Q: The target is a bacterial DUF488 family protein, or possibly one domain of it: MAVAVKRAYAPVQAGDGYRVLVDRLWPRGVARDQLGIDEWRREAAPSEGLRRAFHAGAMTWGEFRRAYLAELKARRDELRRLAARARQGRLTLVFAARDERHNNAVVLMQYLKMLGAE

The starting design is an 82-residue minibinder: MTLGEMLKEKLKGLIPEDYKKLMEIVFSHVEEEAEDVSPDDLIDLFFQLFSTVKEERSGMSEERAKKIKEIAKEVIKEYANR

Predicted complex (target, then binder):
């Protein structure tokens, strides 16, 4: 089994498995059936304040990653259930950010792998 | 040697058996960031991920945890100066 990340604007593929939107906001310009998600898990997204600070350039990537990991730790039990779904089949975390390396979905994928989503 | 391989080798014998799988994940994640962030940020990342490992498992002494962190810090600094 595997956890992956994929931009909301990239084509949906059969191999994506269970698709979870992990942003607080719906991706601009994408219809619901176009996005093809199985779940919108807003509670897994960064807090609004954290999102705004990072998006505005007020935080470095390292600062954001640290703060967001702290938020994820507070929701560990909830996220353990999501990690368990990744053991049933491929889990794809869907996100809107342009930077494919430095975004919330990458941090969440990292955390889920630690909770046993291997 | 990659950063992940250096960490694994230097910490060999200090990682309890029930921690090994989680620590392999930590090493992999730190290695993935090795060329993208400063050495200080890598040390902070290791410490934060290691803290998460300790929360997922109980029974590691404070002394052993401190030694693991000290060695990881030294390895990351050595890697950065290669």
């Amino acid at each position: 089994m595997a956890v992956a990340v994929k931009r909301a604007y990239a084509p949906v593929q059969a191999g994506d498995g269970y698709r979870v939107l992990v942003d607080r906001l719906w991706p601009r310009g994408v219809a619901r059936d176009q996005l093809g998600i199985d779940e919108w898990r807003r509670e897994a997204a960064p807090s609004e304040g954290l999102r705004r600070a990072f998006h505005a350039g007020a935080m470095t990537w390292g600062e954001f990653r640290r703060a967001y990991l702290a938020e994820l730790k507070a929701r560990r039990d909830e996220l353990r259930r999501l990690a368990a779904r990744a053991r049933q089949g491929r889990l794809t975390l869907v996100f809107a950010a342009r930077d494919e390396r430095h975004n919330n979905a990458v941090v969440l994928m990292q955390y889920l792998k630690m909770l046993g989503a291997e | 040697m990659t950063l992940g391989e250096m960490l694994k080798e230097k910490l060999k014998g200090l990682i309890p058996e029930d921690y090994k799988k989680l620590m392999e994940i930590v090493f992999s994640h730190v290695e993935e960031e090795a060329e993208d962030v400063s050495p200080d940020d890598l040390i902070d990342l290791f410490f934060q991920l290691f803290s998460t490992v300790k929360e997922e498992r109980s029974g590691m002494s404070e002394e052993r945890a401190k030694k693991i962190k000290e060695i990881a810090k030294e390895v990351i600094k050595e890697y950065a100066n290669r």

How does it sit on the target?

A: Its second helix lays Leu22, Ile25 and His29 against the target's Met114, Lys113 and Gln110, flanked by salt bridges from Lys21 to target Glu118 and from Asp36 to target Arg101. Along its third helix, Leu45, Gln48, Leu49 and Thr52 cover the target's Arg65, Arg66, Leu69, Tyr111 and Met114, while Glu55 and Glu56 pair with the target's Lys73, Arg76 and Arg80. All structures and binding effects here are computed, not measured.

Q: What happens with lysine in place of the binder's Asp36 and methionine in place of Thr52?

A: This mutant underperforms the starting design in silico. The model cannot place it reliably, so its contacts are unknown. Lysine may repel target Arg101, and methionine may crowd target Tyr111 and Met114, but the two effects cannot be separated.

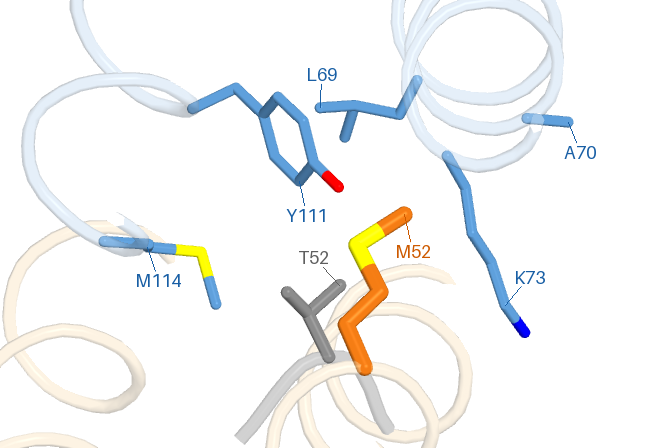
Methionine in place of Thr52 near target Tyr111 and Met114, with the old side chain gray, the new one orange and target residues blue. These views use one predicted model apiece and draw its polar contacts as dashes; only those that persist from model to model count as bonds in the text.

Q: What about tryptophan in place of Glu55?

A: Predicted binding is about the same. The salt bridges to target Lys73 and Arg76 disappear, and tryptophan finds no stable partner. New contacts elsewhere, including binder Val26 against target Met114, may compensate. The starting design remains the current lead.

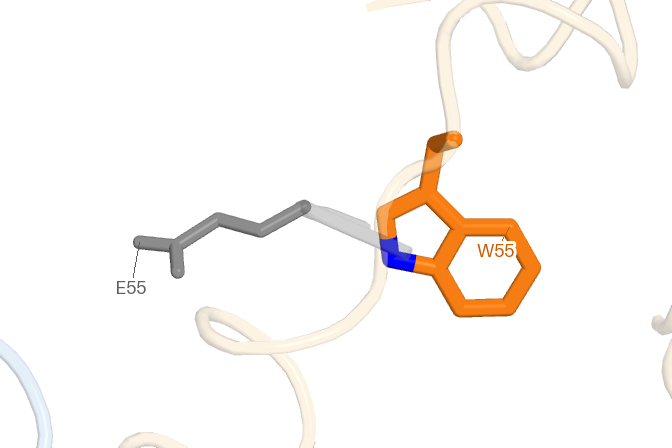
Tryptophan in place of Glu55, with the old binder laid onto the new pose.

Q: And phenylalanine in place of Leu49?

A: It performs on a par with the current lead in silico and is not kept. The ring retains leucine's contact with target Met114 and also reaches target Leu69. Binder Val26 and His29 move onto that methionine as Leu22 leaves it, so the packing seems rearranged without net benefit.

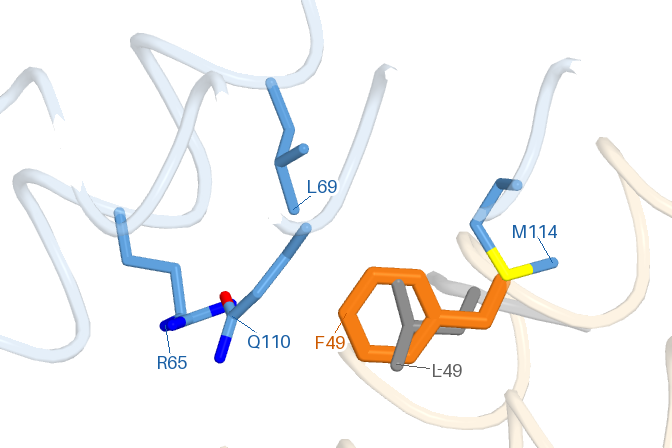
Phenylalanine in place of Leu49, with target Leu69 and Met114.

Q: How does valine in place of Glu33 fare, with methionine in place of Asp36?

A: The mutant is less likely to bind, by the model, and has no dependable bound arrangement. Glu33 only grazes the target's Trp61, Arg65 and His102, whereas Asp36 pairs with target Arg101. Removing two acids beside these arginines plausibly costs electrostatic attraction.

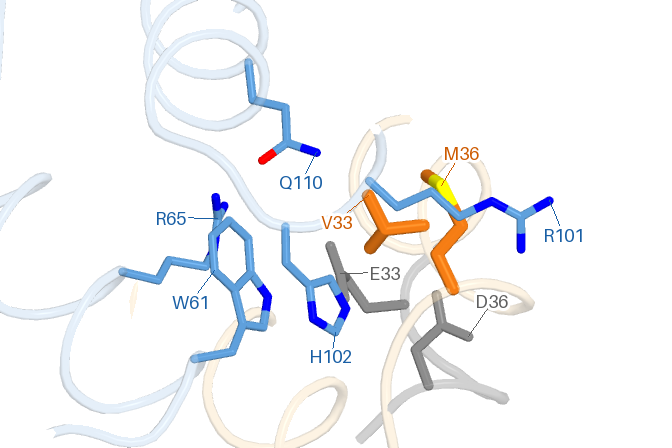
Valine in place of Glu33 and methionine in place of Asp36, with target Trp61, Arg65, Arg101 and His102.

Q: Suppose there is tryptophan in place of Glu33 and arginine in place of Glu55?

A: Weaker binding is predicted, with the binder's position left uncertain. Arginine would bring positive charge to target Lys73 and Arg76, the glutamate's former partners, and tryptophan may be too bulky near target Trp61. Either could be responsible.

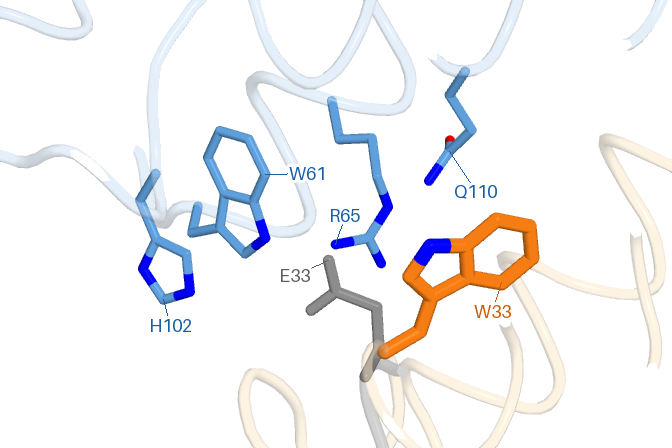
Tryptophan in place of Glu33, laid onto the earlier design's pose, near target Trp61, Arg65 and His102.

Q: What does glycine in place of Gln48 do?

A: It underperforms in silico, and no convincing complex emerges. Gln48 hydrogen-bonds to the backbone of target Arg66 and rests against that residue and target Leu69. Glycine can supply none of these side-chain contacts, and its flexibility may also loosen the helix.

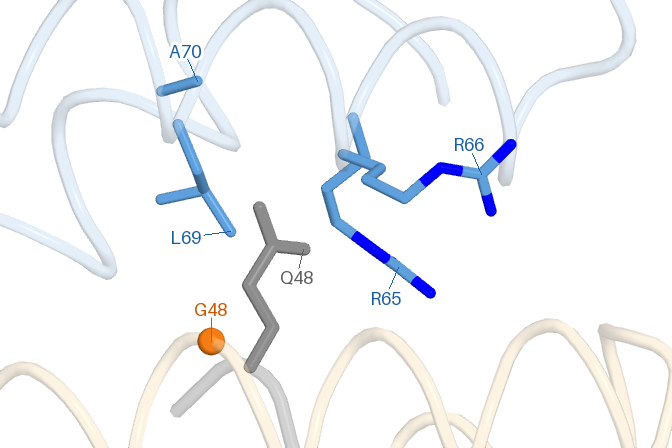
Glycine in place of Gln48, with target Arg66 and Leu69.

Q: What about glutamate in place of Lys21, together with arginine in place of Glu56?

A: By the model, this mutant is less likely to bind. Its placement is unresolved, but both replacements reverse a charge in a salt bridge: Lys21 pairs with target Glu118, and Glu56 with target Arg76 and Arg80. Repulsion at either site could explain the result.

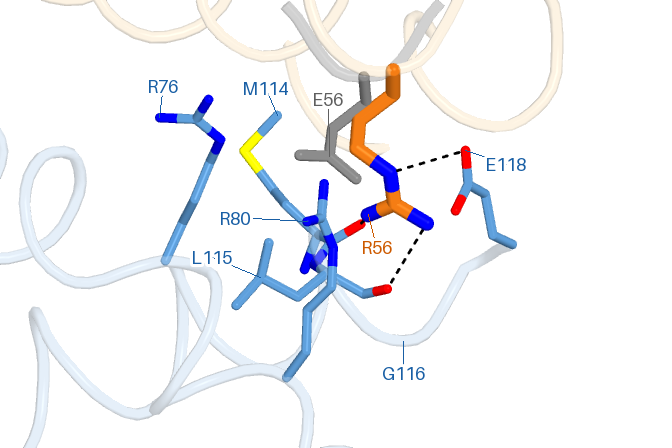
Arginine in place of Glu56, with target Arg76, Arg80 and Glu118.

Q: And tyrosine in place of Ile25, with tryptophan in place of Glu56?

A: The mutant is predicted to bind more weakly, with no trustworthy structure to inspect. Tryptophan cannot reproduce the salt bridges to target Arg76 and Arg80, and tyrosine may fit poorly where isoleucine meets target Lys113.

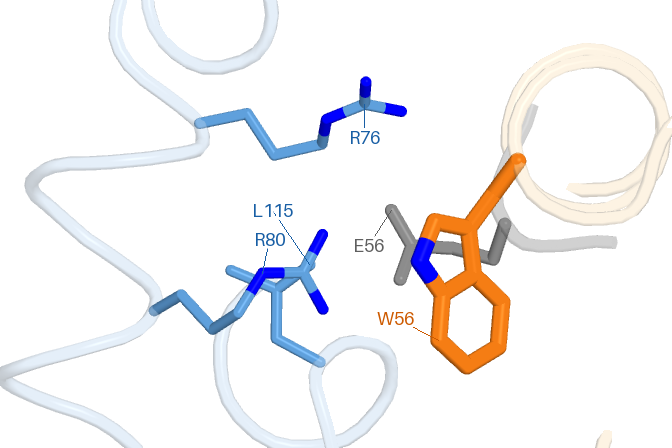
Tryptophan in place of Glu56, laid onto the earlier design's pose, near target Arg76, Arg80 and Leu115.

Q: What comes of leucine in place of Asp36, on its own?

A: It underperforms in silico, and the model does not settle on how it docks. Leucine is close to aspartate in size but cannot form the salt bridge to target Arg101. As this is the only replacement, it suggests that the acid matters here.

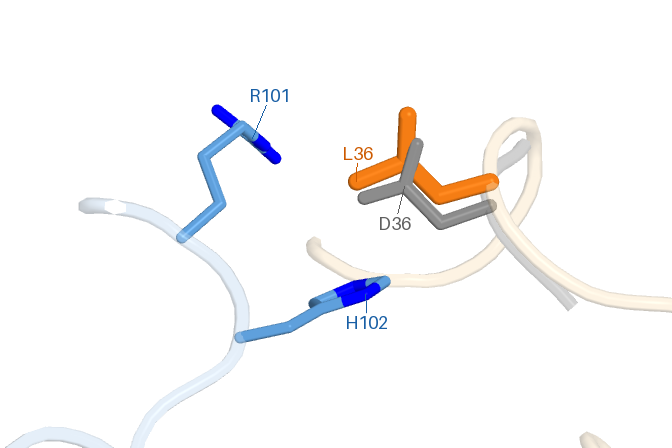
Leucine in place of Asp36, with target Arg101 and His102.

Q: How about threonine in place of Leu45 and valine in place of Thr52?

A: This mutant outperforms the starting design in silico and becomes the current lead. Threonine keeps leucine's contact with target Arg65 and adds a hydrogen bond to it. Valine still touches target Tyr111 and Met114, with a methyl instead of a hydroxyl, which may suit that hydrophobic patch. Both carry forward, though neither can be credited alone.

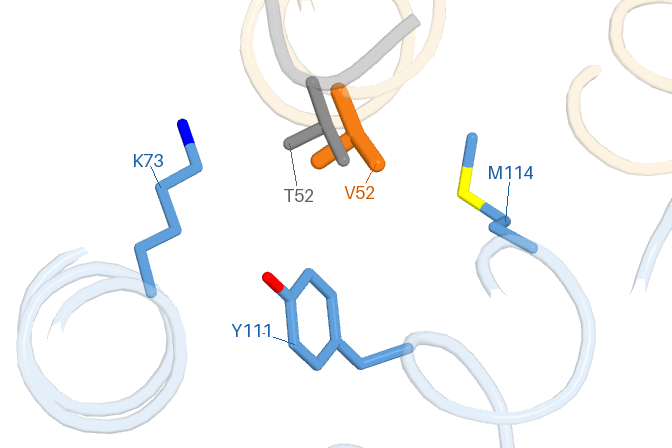
Valine in place of Thr52, with target Lys73, Tyr111 and Met114.

Q: From there, what about isoleucine in place of Gln48 and glutamine in place of Glu55?

A: Predicted binding is weaker than for the current lead. Isoleucine holds on to target Leu69 but loses target Arg66. Glutamine lies against target Lys73 and Arg76 without the charge to form salt bridges. Either loss may contribute.

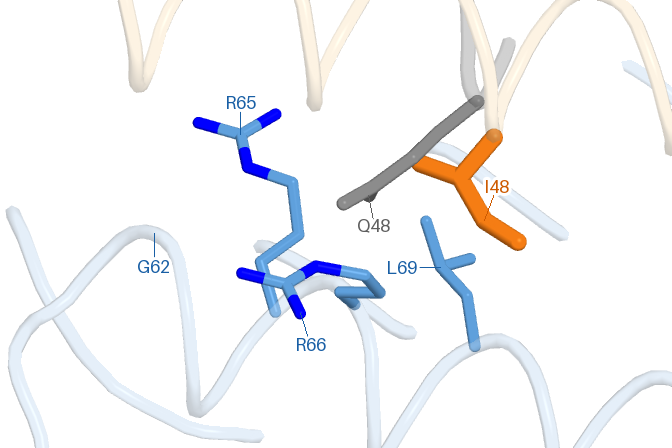
Isoleucine in place of Gln48, with target Arg66 and Leu69.

Q: What does tyrosine in place of Thr45 do?

A: It is predicted to bind far more tightly, and this mutant becomes the current lead. Tyrosine gives up the hydrogen bond to target Arg65 but still lies against that residue, and it reaches target Gln110 with a new hydrogen bond. Binder His29 also gains a hydrogen bond to the backbone of that glutamine and contact with target Met114, while binder Glu33 settles against target Arg65. Some other contacts lapse, but the long aromatic side chain appears to help seat both helices.

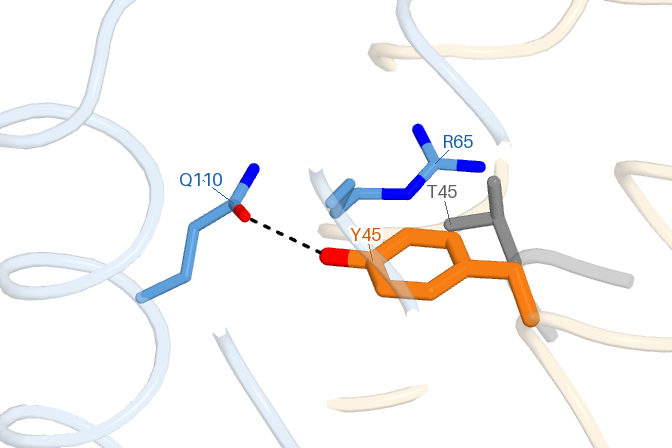
Tyrosine in place of Thr45, with target Arg65 and Gln110.

Q: And aspartate in place of Val37, with glutamate in place of Asp41?

A: The mutant is more likely to bind, by the model, so both replacements join the current lead. Val37, in the loop between the helices, only brushes the target, whereas aspartate forms a salt bridge with target Arg65. Position 41 trades a salt bridge with target Arg66 for a hydrogen bond to target Thr60, and binder Asp44 takes up that arginine. Better charge matching is a plausible reason, though each replacement's share is unknown.

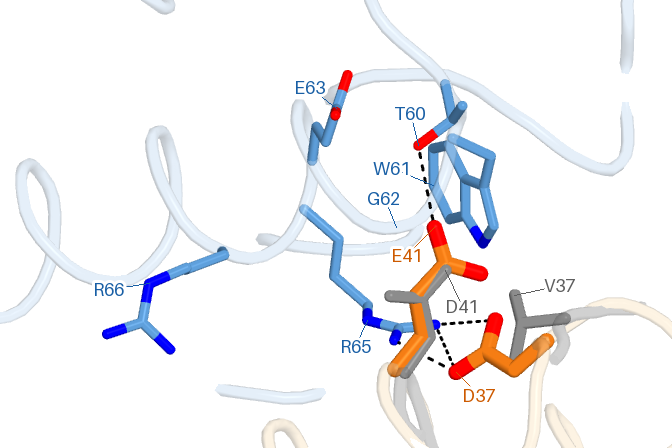
Aspartate in place of Val37 and glutamate in place of Asp41, with target Thr60, Arg65 and Arg66.

Q: What happens with threonine in place of Tyr45 and aspartate in place of Glu55?

A: It underperforms by a wide margin in silico. Threonine regains its hydrogen bond to target Arg65 but loses the one to target Gln110, and binder His29 loses its backbone bond there and its contact with target Met114. Aspartate keeps the salt bridge to target Lys73. Given the earlier single replacement at position 45, losing tyrosine is probably a major cause, although aspartate may add to it.

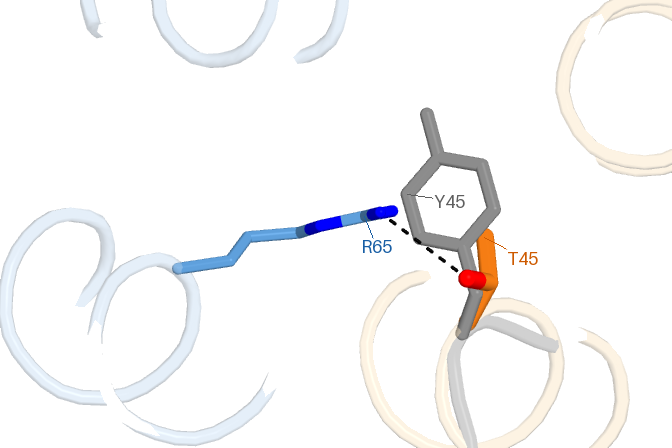
Threonine in place of Tyr45 beside target Arg65, with the old binder laid onto the new pose.

Q: How about arginine in place of Leu22 and glutamate in place of Asp36?

A: Much weaker binding is predicted. Arginine still touches target Met114 and adds a salt bridge to target Glu118. Glutamate preserves the bonds to target Arg101 and His102, though it no longer nestles against the histidine. These local changes hardly explain so large a drop. The second helix may shift, since binder His29 loses contacts with target Gln110 and Met114, and binder Glu33 its packing against target Arg65.

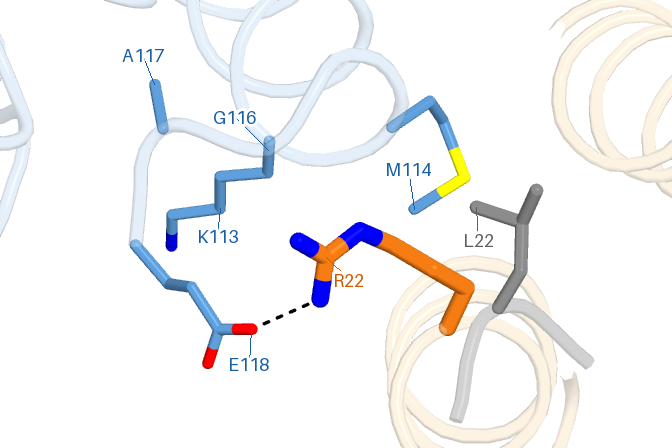
Arginine in place of Leu22, with target Met114 and Glu118.

Q: And tyrosine in place of Glu33, with aspartate in place of Glu55?

A: By the model, this mutant is far less likely to bind. In the current lead, Glu33 hydrogen-bonds to target Trp61 and Gln110 and forms a salt bridge with target Arg65. Tyrosine keeps only Gln110 of those partners, and aspartate switches position 55 from target Lys73 to Arg76. Binder His29 again loses its contacts with target Met114 and the Gln110 backbone. Breaking the Glu33 network may be costly, but the shorter acid could share the blame.

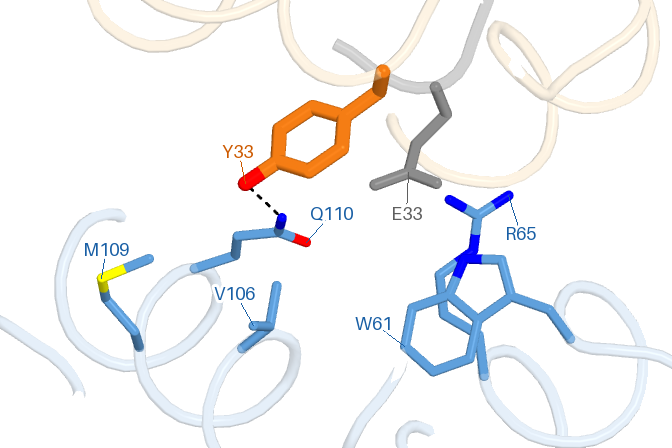
Tyrosine in place of Glu33, with target Trp61, Arg65 and Gln110.

Q: Which design comes out best overall?

A: The one with aspartate in place of Val37, glutamate in place of Asp41, tyrosine in place of Leu45 and valine in place of Thr52. It far outperforms the starting design in silico, and its interface is modelled with confidence.

Its sequence is: MTLGEMLKEKLKGLIPEDYKKLMEIVFSHVEEEAEDDSPDELIDYFFQLFSVVKEERSGMSEERAKKIKEIAKEVIKEYANR

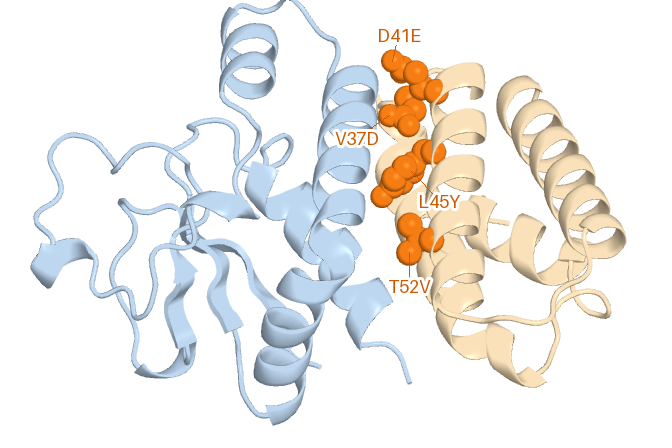
The whole final complex, with the target pale blue, the binder pale orange and the side chains that differ from the start as orange spheres.

Q: What does this target want from a binder?

A: The predictions favor a packed center with acids around it. The clearest preference is for tyrosine at binder position 45, spanning target Arg65 and Gln110. Hydrophobic side chains at 22, 25, 26 and 52 surround target Met114, and glutamine at 48 engages target Arg66 and Leu69. Binder His29 loses contacts in every large predicted drop, so its fit looks worth preserving, though it is never itself replaced.

For the target's basic residues, the predictions favor binder Glu33 and Asp37 facing Arg65, Asp36 facing Arg101, Asp44 facing Arg66, and Glu56 facing Arg76 and Arg80, with Glu41 reaching target Thr60. Added bulk at 49 or 55 brings no predicted gain in the starting design. The model disfavors glycine at 48 and leucine at 36. Charge reversals at the salt bridges and aromatic rings at 33 also look best avoided, although that evidence comes only from paired replacements.